Student: The target is a DUF86 domain-containing protein from Gammaproteobacteria: MDRFGDNYQESILEHVKQCLEELEELQAISTSRTWTRLEYRAAERLLHILIEAAIGYAKQRVKKTAVAIPSDAYQAFEKLVDLNILNAQELVTWKKIIGLRNVLVHDYLNLNRELIKSIIDKQDYKVIADFFAKA

The starting nanobody, numbered sequentially: QVQLQESGGGLVQPGGSLRLSCAASGFTDDIVDMRWYRQAPGEEREFVAFILDFFGFTNYADSVKGRFTISRDNGKNTLYLQMNSLKPEDTAVYFCVANDVHGRDSWGQGTQVTVSS

Here is the predicted structure of the unmutated complex.
């Protein structure tokens, strides 16, 4: 009974679950000691993966409605508001998350360990995880 | 299409202070971060500071930490750079940059800061 889109969605959700478990492990380590360089790289990579997974998930949900193919990440979330899957306040939050993604992609050399550590220690990434709980 | 206009540059003695402003206009609701870069004569542009809308995070180049402070107003339409304890090596053209939700950068024209005794 699996459709192509349903298999894709399930695969993303399993990947996200694993990603979130690993982010929790890194946060637990951070409470007891300083991260190694490798752990820092893992934290940065996991955050990037989580955001890209959310963007991919959003695009897939828009494609299932045949409304239009989103041209970029922000447009995908705008379309979800048009579809009443997100509200206007949630779109404001996603605009900020896309800003974080742009820093991770475009300003990689300027990103410092304090930003990544803060996001993990405060679990600020959970606002991204909440997206995947929506029906 | 965001348009940026810097102001507040000028001539100041070592140890002095300046506050730079960057007024944003156009599609300002699309802005997700704002930054300051600077360029001294004959050198490449260098990062100075940024402010990210995601939880208000800020970051600074090591050369300016503790001396410079980046901030935005409540309306998010004006970016500031408070520069204290200025040194001759801070002499440069300072550029405001805005990044939008589509990943595009918009640059201001720059404002000259000269630190000279």
């Amino acid at each position: 009974m699996d459709r192509f889109g349903d298999n894709y969605q399930e695969s993303i959700l399993e990947h996200v679950k694993q990603c979130l478990e690993e982010l929790e492990e890194l946060q637990a380590i951070s409470t007891s000691r300083t991260w190694t360089r490798l752990e820092y790289r893992a934290a940065e990579r996991l955050l990037h993966i989580l955001i890209e997974a959310a963007i991919g998930y959003a695009k897939q949900r828009v494609k299932k409605t045949a409304v239009a193919i989103p041209s970029d990440a922000y447009q995908a979330f705008e379309k979800l508001v048009d579809l009443n899957i997100l509200n206007a306040q949630e779109l404001v939050t996603w605009k900020k998350i896309i800003g974080l993604r742009n820093v991770l992609v475009h300003d990689y050399l300027n990103l410092n360990r304090e930003l990544i550590k803060s996001i993990i220690d405060k679990q600020d990434y959970k606002v991204i995880a909440d997206f995947f709980a929506k029906a | 299409q965001v348009q940026l206009q810097e102001s507040g540059g000028g001539l100041v003695q070592p140890g002095g202070s300046l506050r730079l402003s960057c007024a944003a206009s156009g599609f300002t609701d699309d802005i997700v971060d704002m930054r300051w870069y600077r360029q001294a004569p004959g050198e490449e542009r260098e990062f100075v500071a940024f402010i990210l809308d995601f939880f208000g995070f800020t970051n600074y180049a090591d050369s300016v930490k503790g001396r410079f402070t980046i901030s935005r107003d409540n309306g998010k339409n004006t970016l500031y750079l408070q520069m204290n304890s200025l040194k001759p090596e801070d002499t440069a053209v300072y550029f405001c940059v805005a990044n939008d939700v589509h990943g595009r950068d918009s640059w201001g024209q720059g404002t000259q800061v000269t630190v000279s005794s």

Tutor: Every structure and outcome here is a model's prediction, untested by experiment.

Student: Do the binder swaps T28I, V32I, D33N and R104G together improve binding?

Tutor: No, predicted binding is far worse. In the starting design, our reference, Val32 rests against target Lys95 and Gly99, while the other three positions make little or no contact. The mutant has no reliable pose, and this result alone cannot single out a swap.

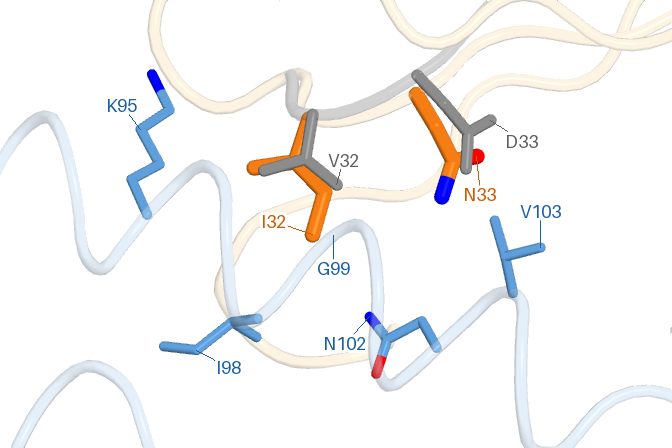
V32I and D33N near target Lys95, Gly99 and Val103, with old side chains gray, new ones orange and target residues blue. Dashes in these pictures mark polar contacts in a single prediction; the text counts only contacts that most of the models share.

Student: Will the target be bound less tightly after R35W?

Tutor: Yes, less tightly in the model. Binder Arg35 has no steady partner. Tryptophan reaches target His106, but binder Asp100 loses its backbone hydrogen bond to target Asn102, which may outweigh the gain.

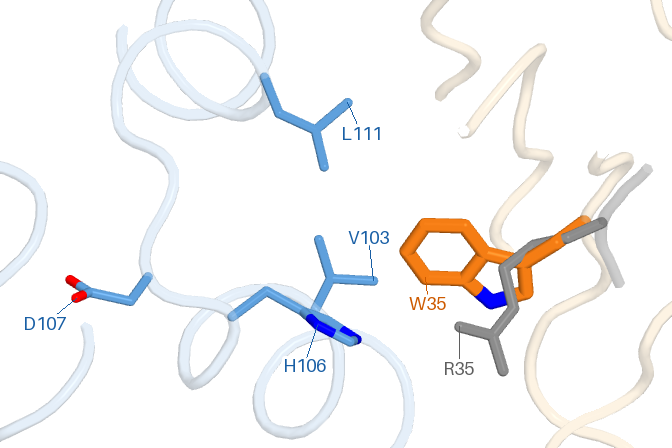
R35W near target Val103, His106 and Leu111.

Student: Tighter or looser after D53N?

Tutor: Looser, as predicted. Binder Asp53 lies against target Lys96, whereas neutral asparagine loses that contact, perhaps for lack of charge attraction. The pose shifts, and despite new contacts elsewhere, binder Leu52 and Phe54 leave target Leu100 and Ile97, respectively.

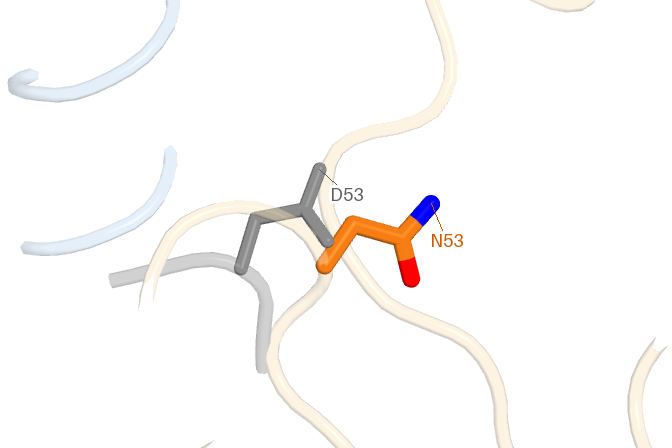
D53N, with the old binder laid onto the new pose.

Student: Is the mutant with V32E, F54M, V101I and G103S better, worse or a tie?

Tutor: Far worse by prediction, with no dependable pose. Losing binder Phe54's ring from target Ile97, Leu100, Ile119 and Val127 could hurt, as could a charge at closely packed position 32, but the four effects are entangled.

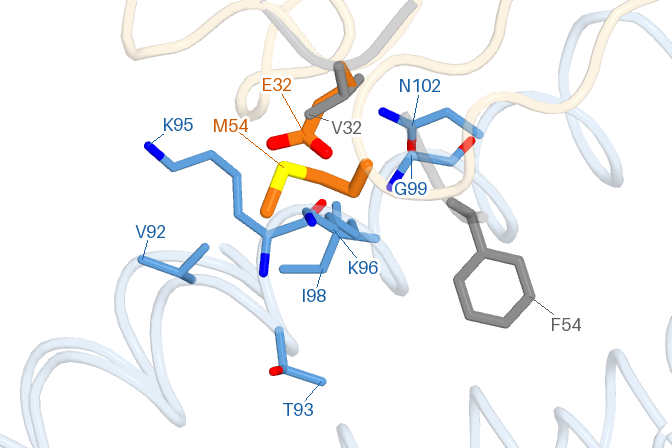
F54M and V32E laid onto the earlier pose, near target Lys95, Lys96 and Gly99.

Student: Does R35N make the binder stick better?

Tutor: No, computed binding is far worse, and the mutant cannot be placed reliably. Since binder Arg35 has no lasting contact in the reference, the contacts don't explain this.

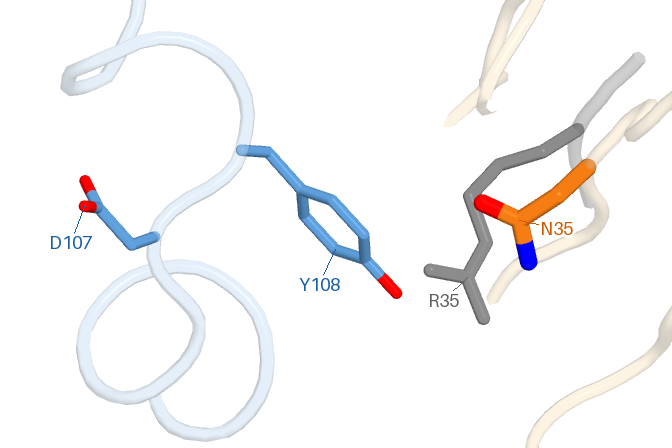
R35N near target Asp107 and Tyr108.

Student: Is the target held less tightly with V32I alone?

Tutor: Yes, far less tightly in the prediction. Isoleucine keeps target Lys95 but trades Gly99 for Ile98, while binder Phe54 loses target Leu100, Ile119 and Asp124. Glycine lets a partner approach a helix closely, so one extra carbon may prop the binder away.

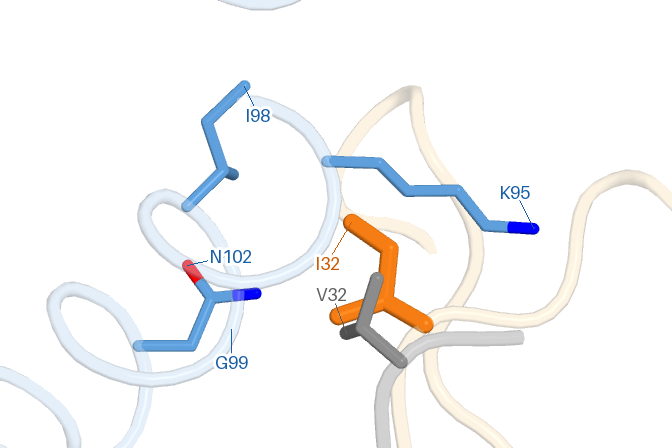
V32I near target Lys95, Ile98 and Gly99.

Student: Tighter or looser after F55G?

Tutor: Tighter in the model, making this the reference. Binder Phe55's contact with target Asp124 disappears, and binder Arg35 gains a hydrogen bond to target Tyr108. A greasy ring is probably a poor neighbor for a carboxylate, which prefers water or polar partners.

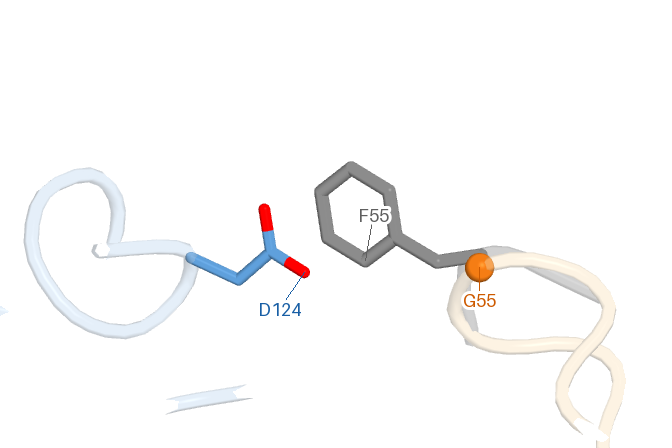
F55G beside target Asp124.

Student: How would you tag V32T: better, worse or tie?

Tutor: Better by prediction, so it joins the reference. Threonine keeps valine's contacts with target Lys95 and Gly99. Target Asn102 now hydrogen-bonds to binder Val101's backbone instead of binder Asn99 and Asp100. Added polarity without added bulk may suit this spot.

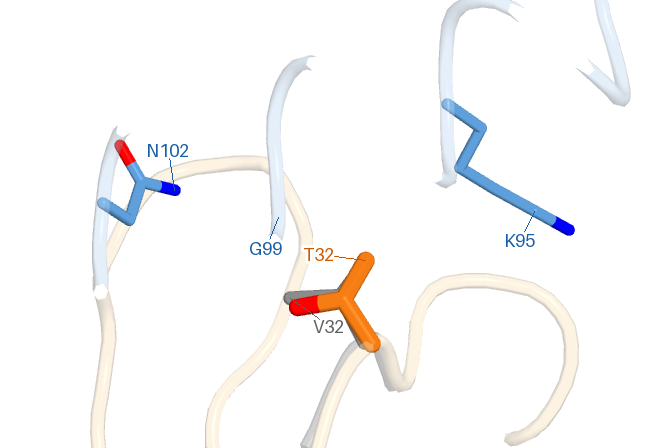
V32T near target Lys95, Gly99 and Asn102.

Student: Do R35W, G55R, F57Y and H102R together improve binding?

Tutor: Yes, predicted binding improves, and all four enter the reference. Binder Arg55 adds a salt bridge to target Asp124. Binder Tyr57 keeps the ring's contacts with target Leu115 and Ser118, adding hydrogen bonds to Asp124 and the Ser118 backbone. Binder Arg102 forms salt bridges with target Asp72 and Glu78, where histidine hydrogen-bonds to Asp72. Position 35 trades target Tyr108 for Val103 and Leu111. Matching the target's acids plausibly helps, though no swap is isolated here.

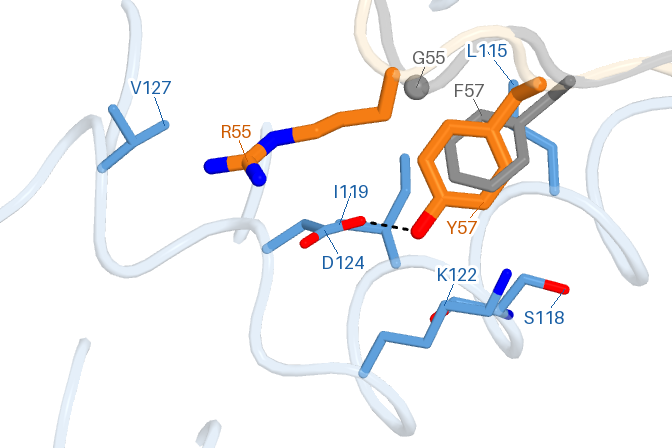
F57Y and G55R near target Leu115, Ser118 and Asp124.

Student: Will F50L loosen the hold?

Tutor: No, the modelled hold is about equal, so the reference stays. Binder Phe50 leans on target Leu111 and Leu115, while leucine only grazes Val103 and Leu111. Binder Leu52 regains target Leu100, possibly compensating.

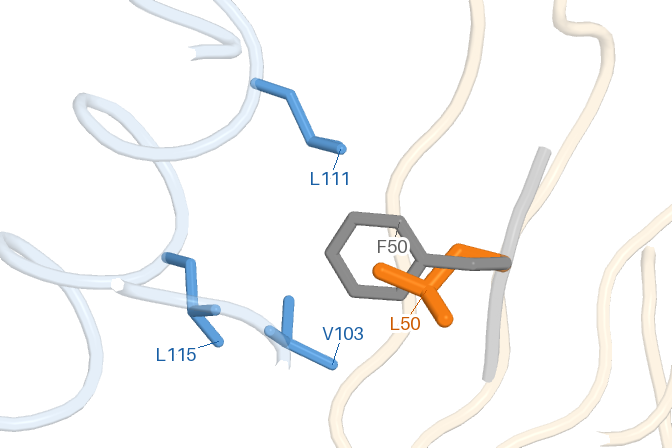
F50L near target Val103, Leu111 and Leu115.

Student: Tighter or looser with V101R?

Tutor: Far looser, by prediction. Binder Val101 nestles among target Tyr74, Lys95 and Ile98, its backbone bonded to Asn102. Arginine keeps only Tyr74, and new hydrogen bonds there and from CDR1 don't compensate. A long, charged chain probably fits this compact site poorly.

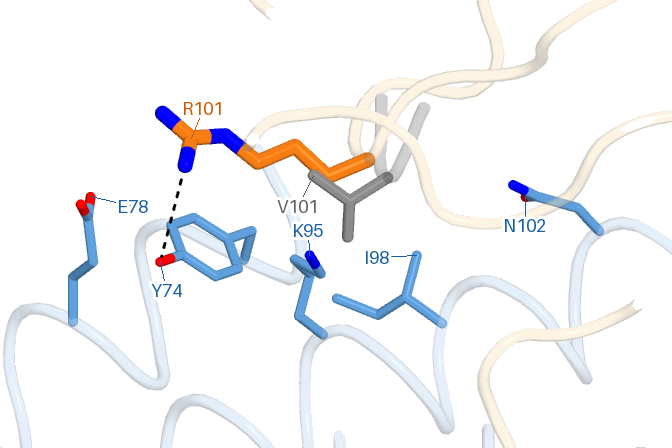
V101R near target Tyr74, Lys95 and Ile98.

Student: Better, worse or tie for W35T?

Tutor: A predicted tie, so the reference keeps tryptophan. Threonine gives up target Val103 and Leu111, while binder Leu52 picks up target Leu100. The large ring therefore seems dispensable.

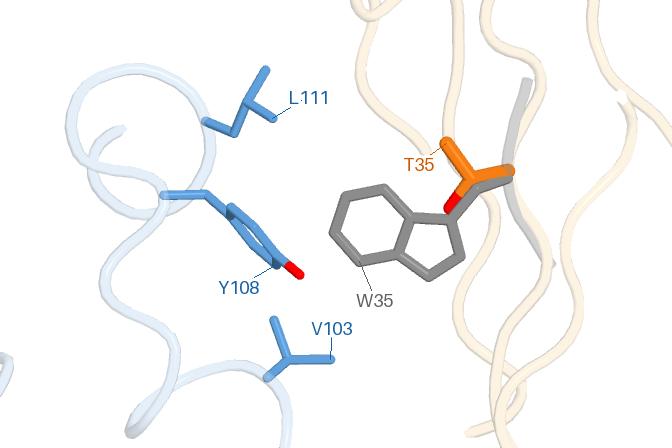
W35T near target Val103, Tyr108 and Leu111.

Student: Does F54A help the binder stick?

Tutor: No, expected binding is far worse, without a trustworthy pose. Binder Phe54 sits among target Lys96, Ile97, Leu100, Asp124 and Val127. Alanine's methyl group presumably cannot fill that largely hydrophobic pocket, suggesting the ring is an anchor.

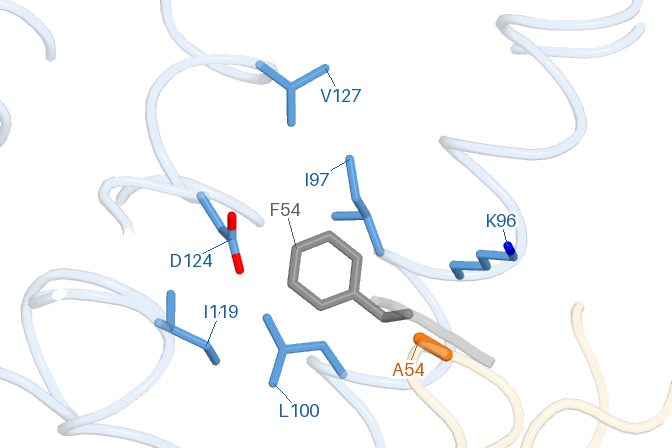
F54A near target Ile97, Leu100 and Val127.

Student: Is the target bound less tightly after Y57M?

Tutor: Yes, less tightly as modelled. Of tyrosine's partners, methionine retains only target Leu115, losing Ile119 and the hydrogen bonds to Ser118 and Asp124. Binder Arg55 also comes near the like charge of target Lys122. Both ring and hydroxyl may matter.

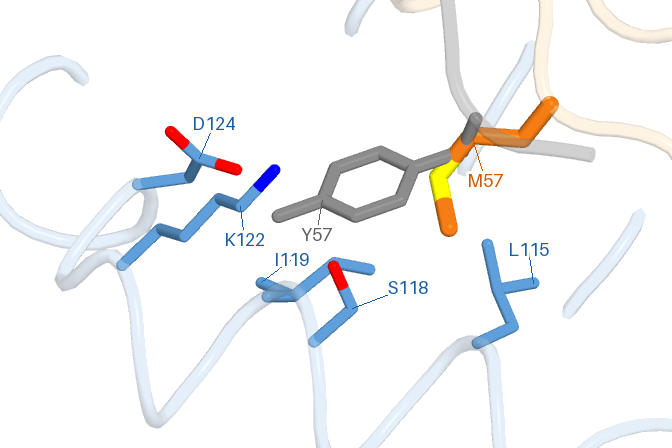
Y57M near target Leu115, Ser118 and Asp124.

Student: Tighter or looser after D29E?

Tutor: Neither, really, in the prediction, and the reference stands. Either residue makes a backbone hydrogen bond to target Lys95, which probably explains why side-chain length matters little.

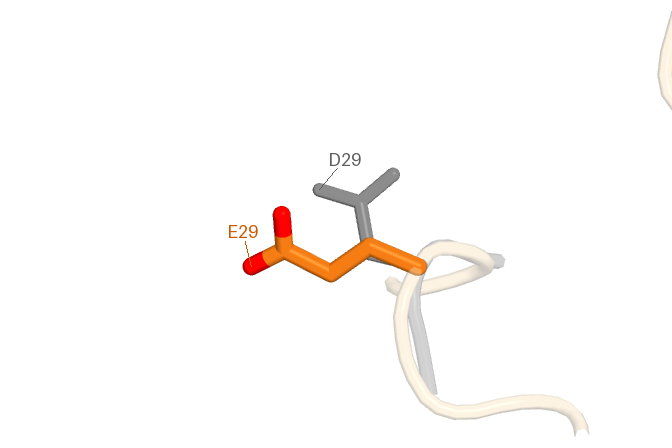
The binder swap D29E.

Student: Which tag fits G103D: better, worse or tie?

Tutor: Tie, as computed, so glycine stays. Binder Gly103 only brushes target Asn102, whereas aspartate rests against it and hydrogen-bonds to target His106. The cost of stripping water from a charge may cancel that gain.

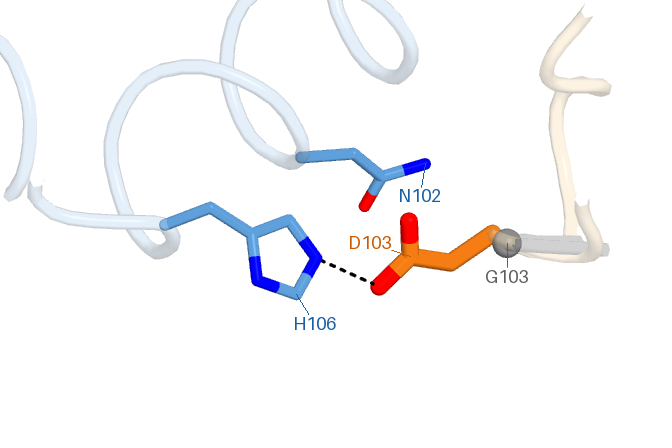
G103D near target Asn102 and His106.

Student: Does R55K improve binding?

Tutor: No, predicted binding stays roughly where it is, and the reference keeps arginine. Lysine preserves the salt bridge to target Asp124, though binder Phe50 loses target Leu111. Either positive side chain seems to serve.

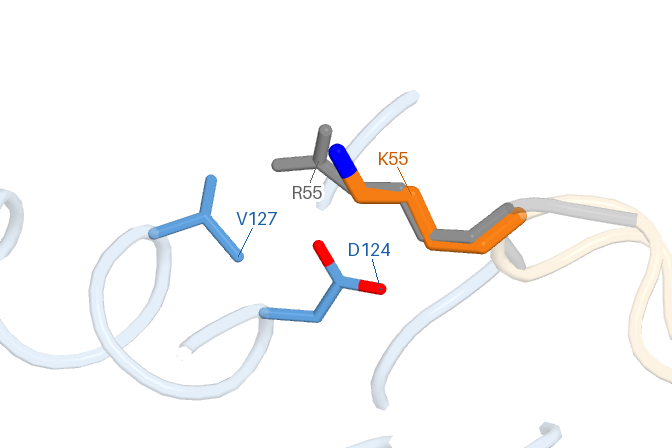
R55K near target Asp124 and Val127.

Student: Will T32I weaken the grip?

Tutor: Yes, the predicted grip is weaker. Isoleucine touches target Lys95 but again loses Gly99, and binder Val101 parts from target Ile98. As with V32I, the extra bulk seems hard to accommodate.

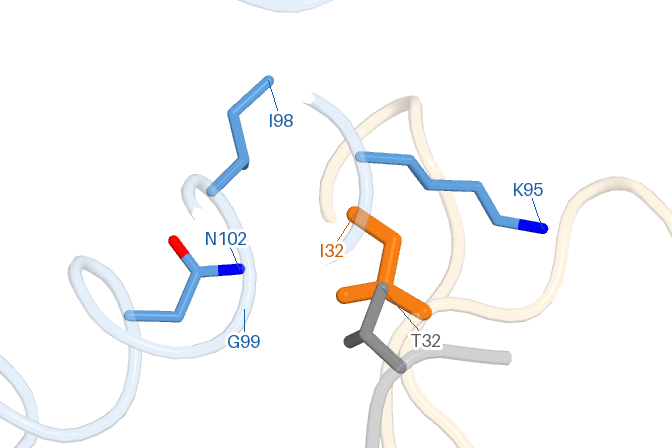
T32I near target Lys95, Ile98 and Gly99.

Student: Which design is best overall?

Tutor: The one carrying V32T, R35W, F55R, F57Y and H102R, predicted to bind far better than the start, with a confidently modelled interface: QVQLQESGGGLVQPGGSLRLSCAASGFTDDITDMWWYRQAPGEEREFVAFILDFRGYTNYADSVKGRFTISRDNGKNTLYLQMNSLKPEDTAVYFCVANDVRGRDSWGQGTQVTVSS

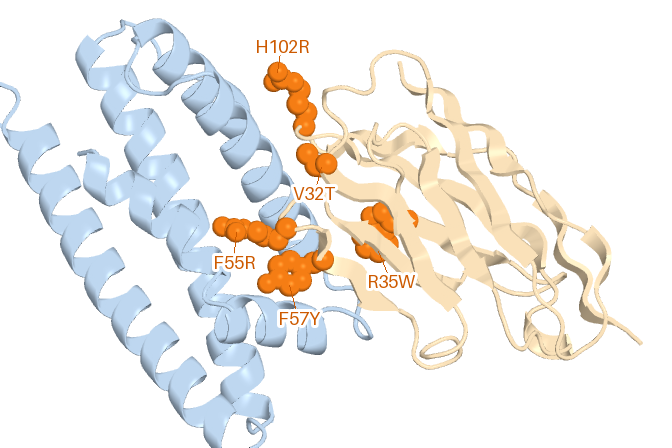
The final complex, with the target pale blue, the binder pale orange and changed side chains as orange spheres.

Student: What does this target want from a binder?

Tutor: The predictions favor a large hydrophobic ring at binder position 54, against target Ile97, Leu100 and Val127. They also favor compact residues: binder Thr32 over target Gly99, and binder Val101 beside target Tyr74 and Ile98. Tyrosine suits position 57, combining packing with hydrogen bonds to target Ser118 and Asp124.

Around these, the favored design meets acids with positive charges: arginine at 55 for target Asp124, where lysine does about as well, and arginine at 102 for target Asp72 and Glu78, although neither charge's benefit is isolated.

The predictions argue against isoleucine at binder position 32, asparagine at 35 or 53, alanine at 54, phenylalanine at 55, methionine at 57 and arginine at 101.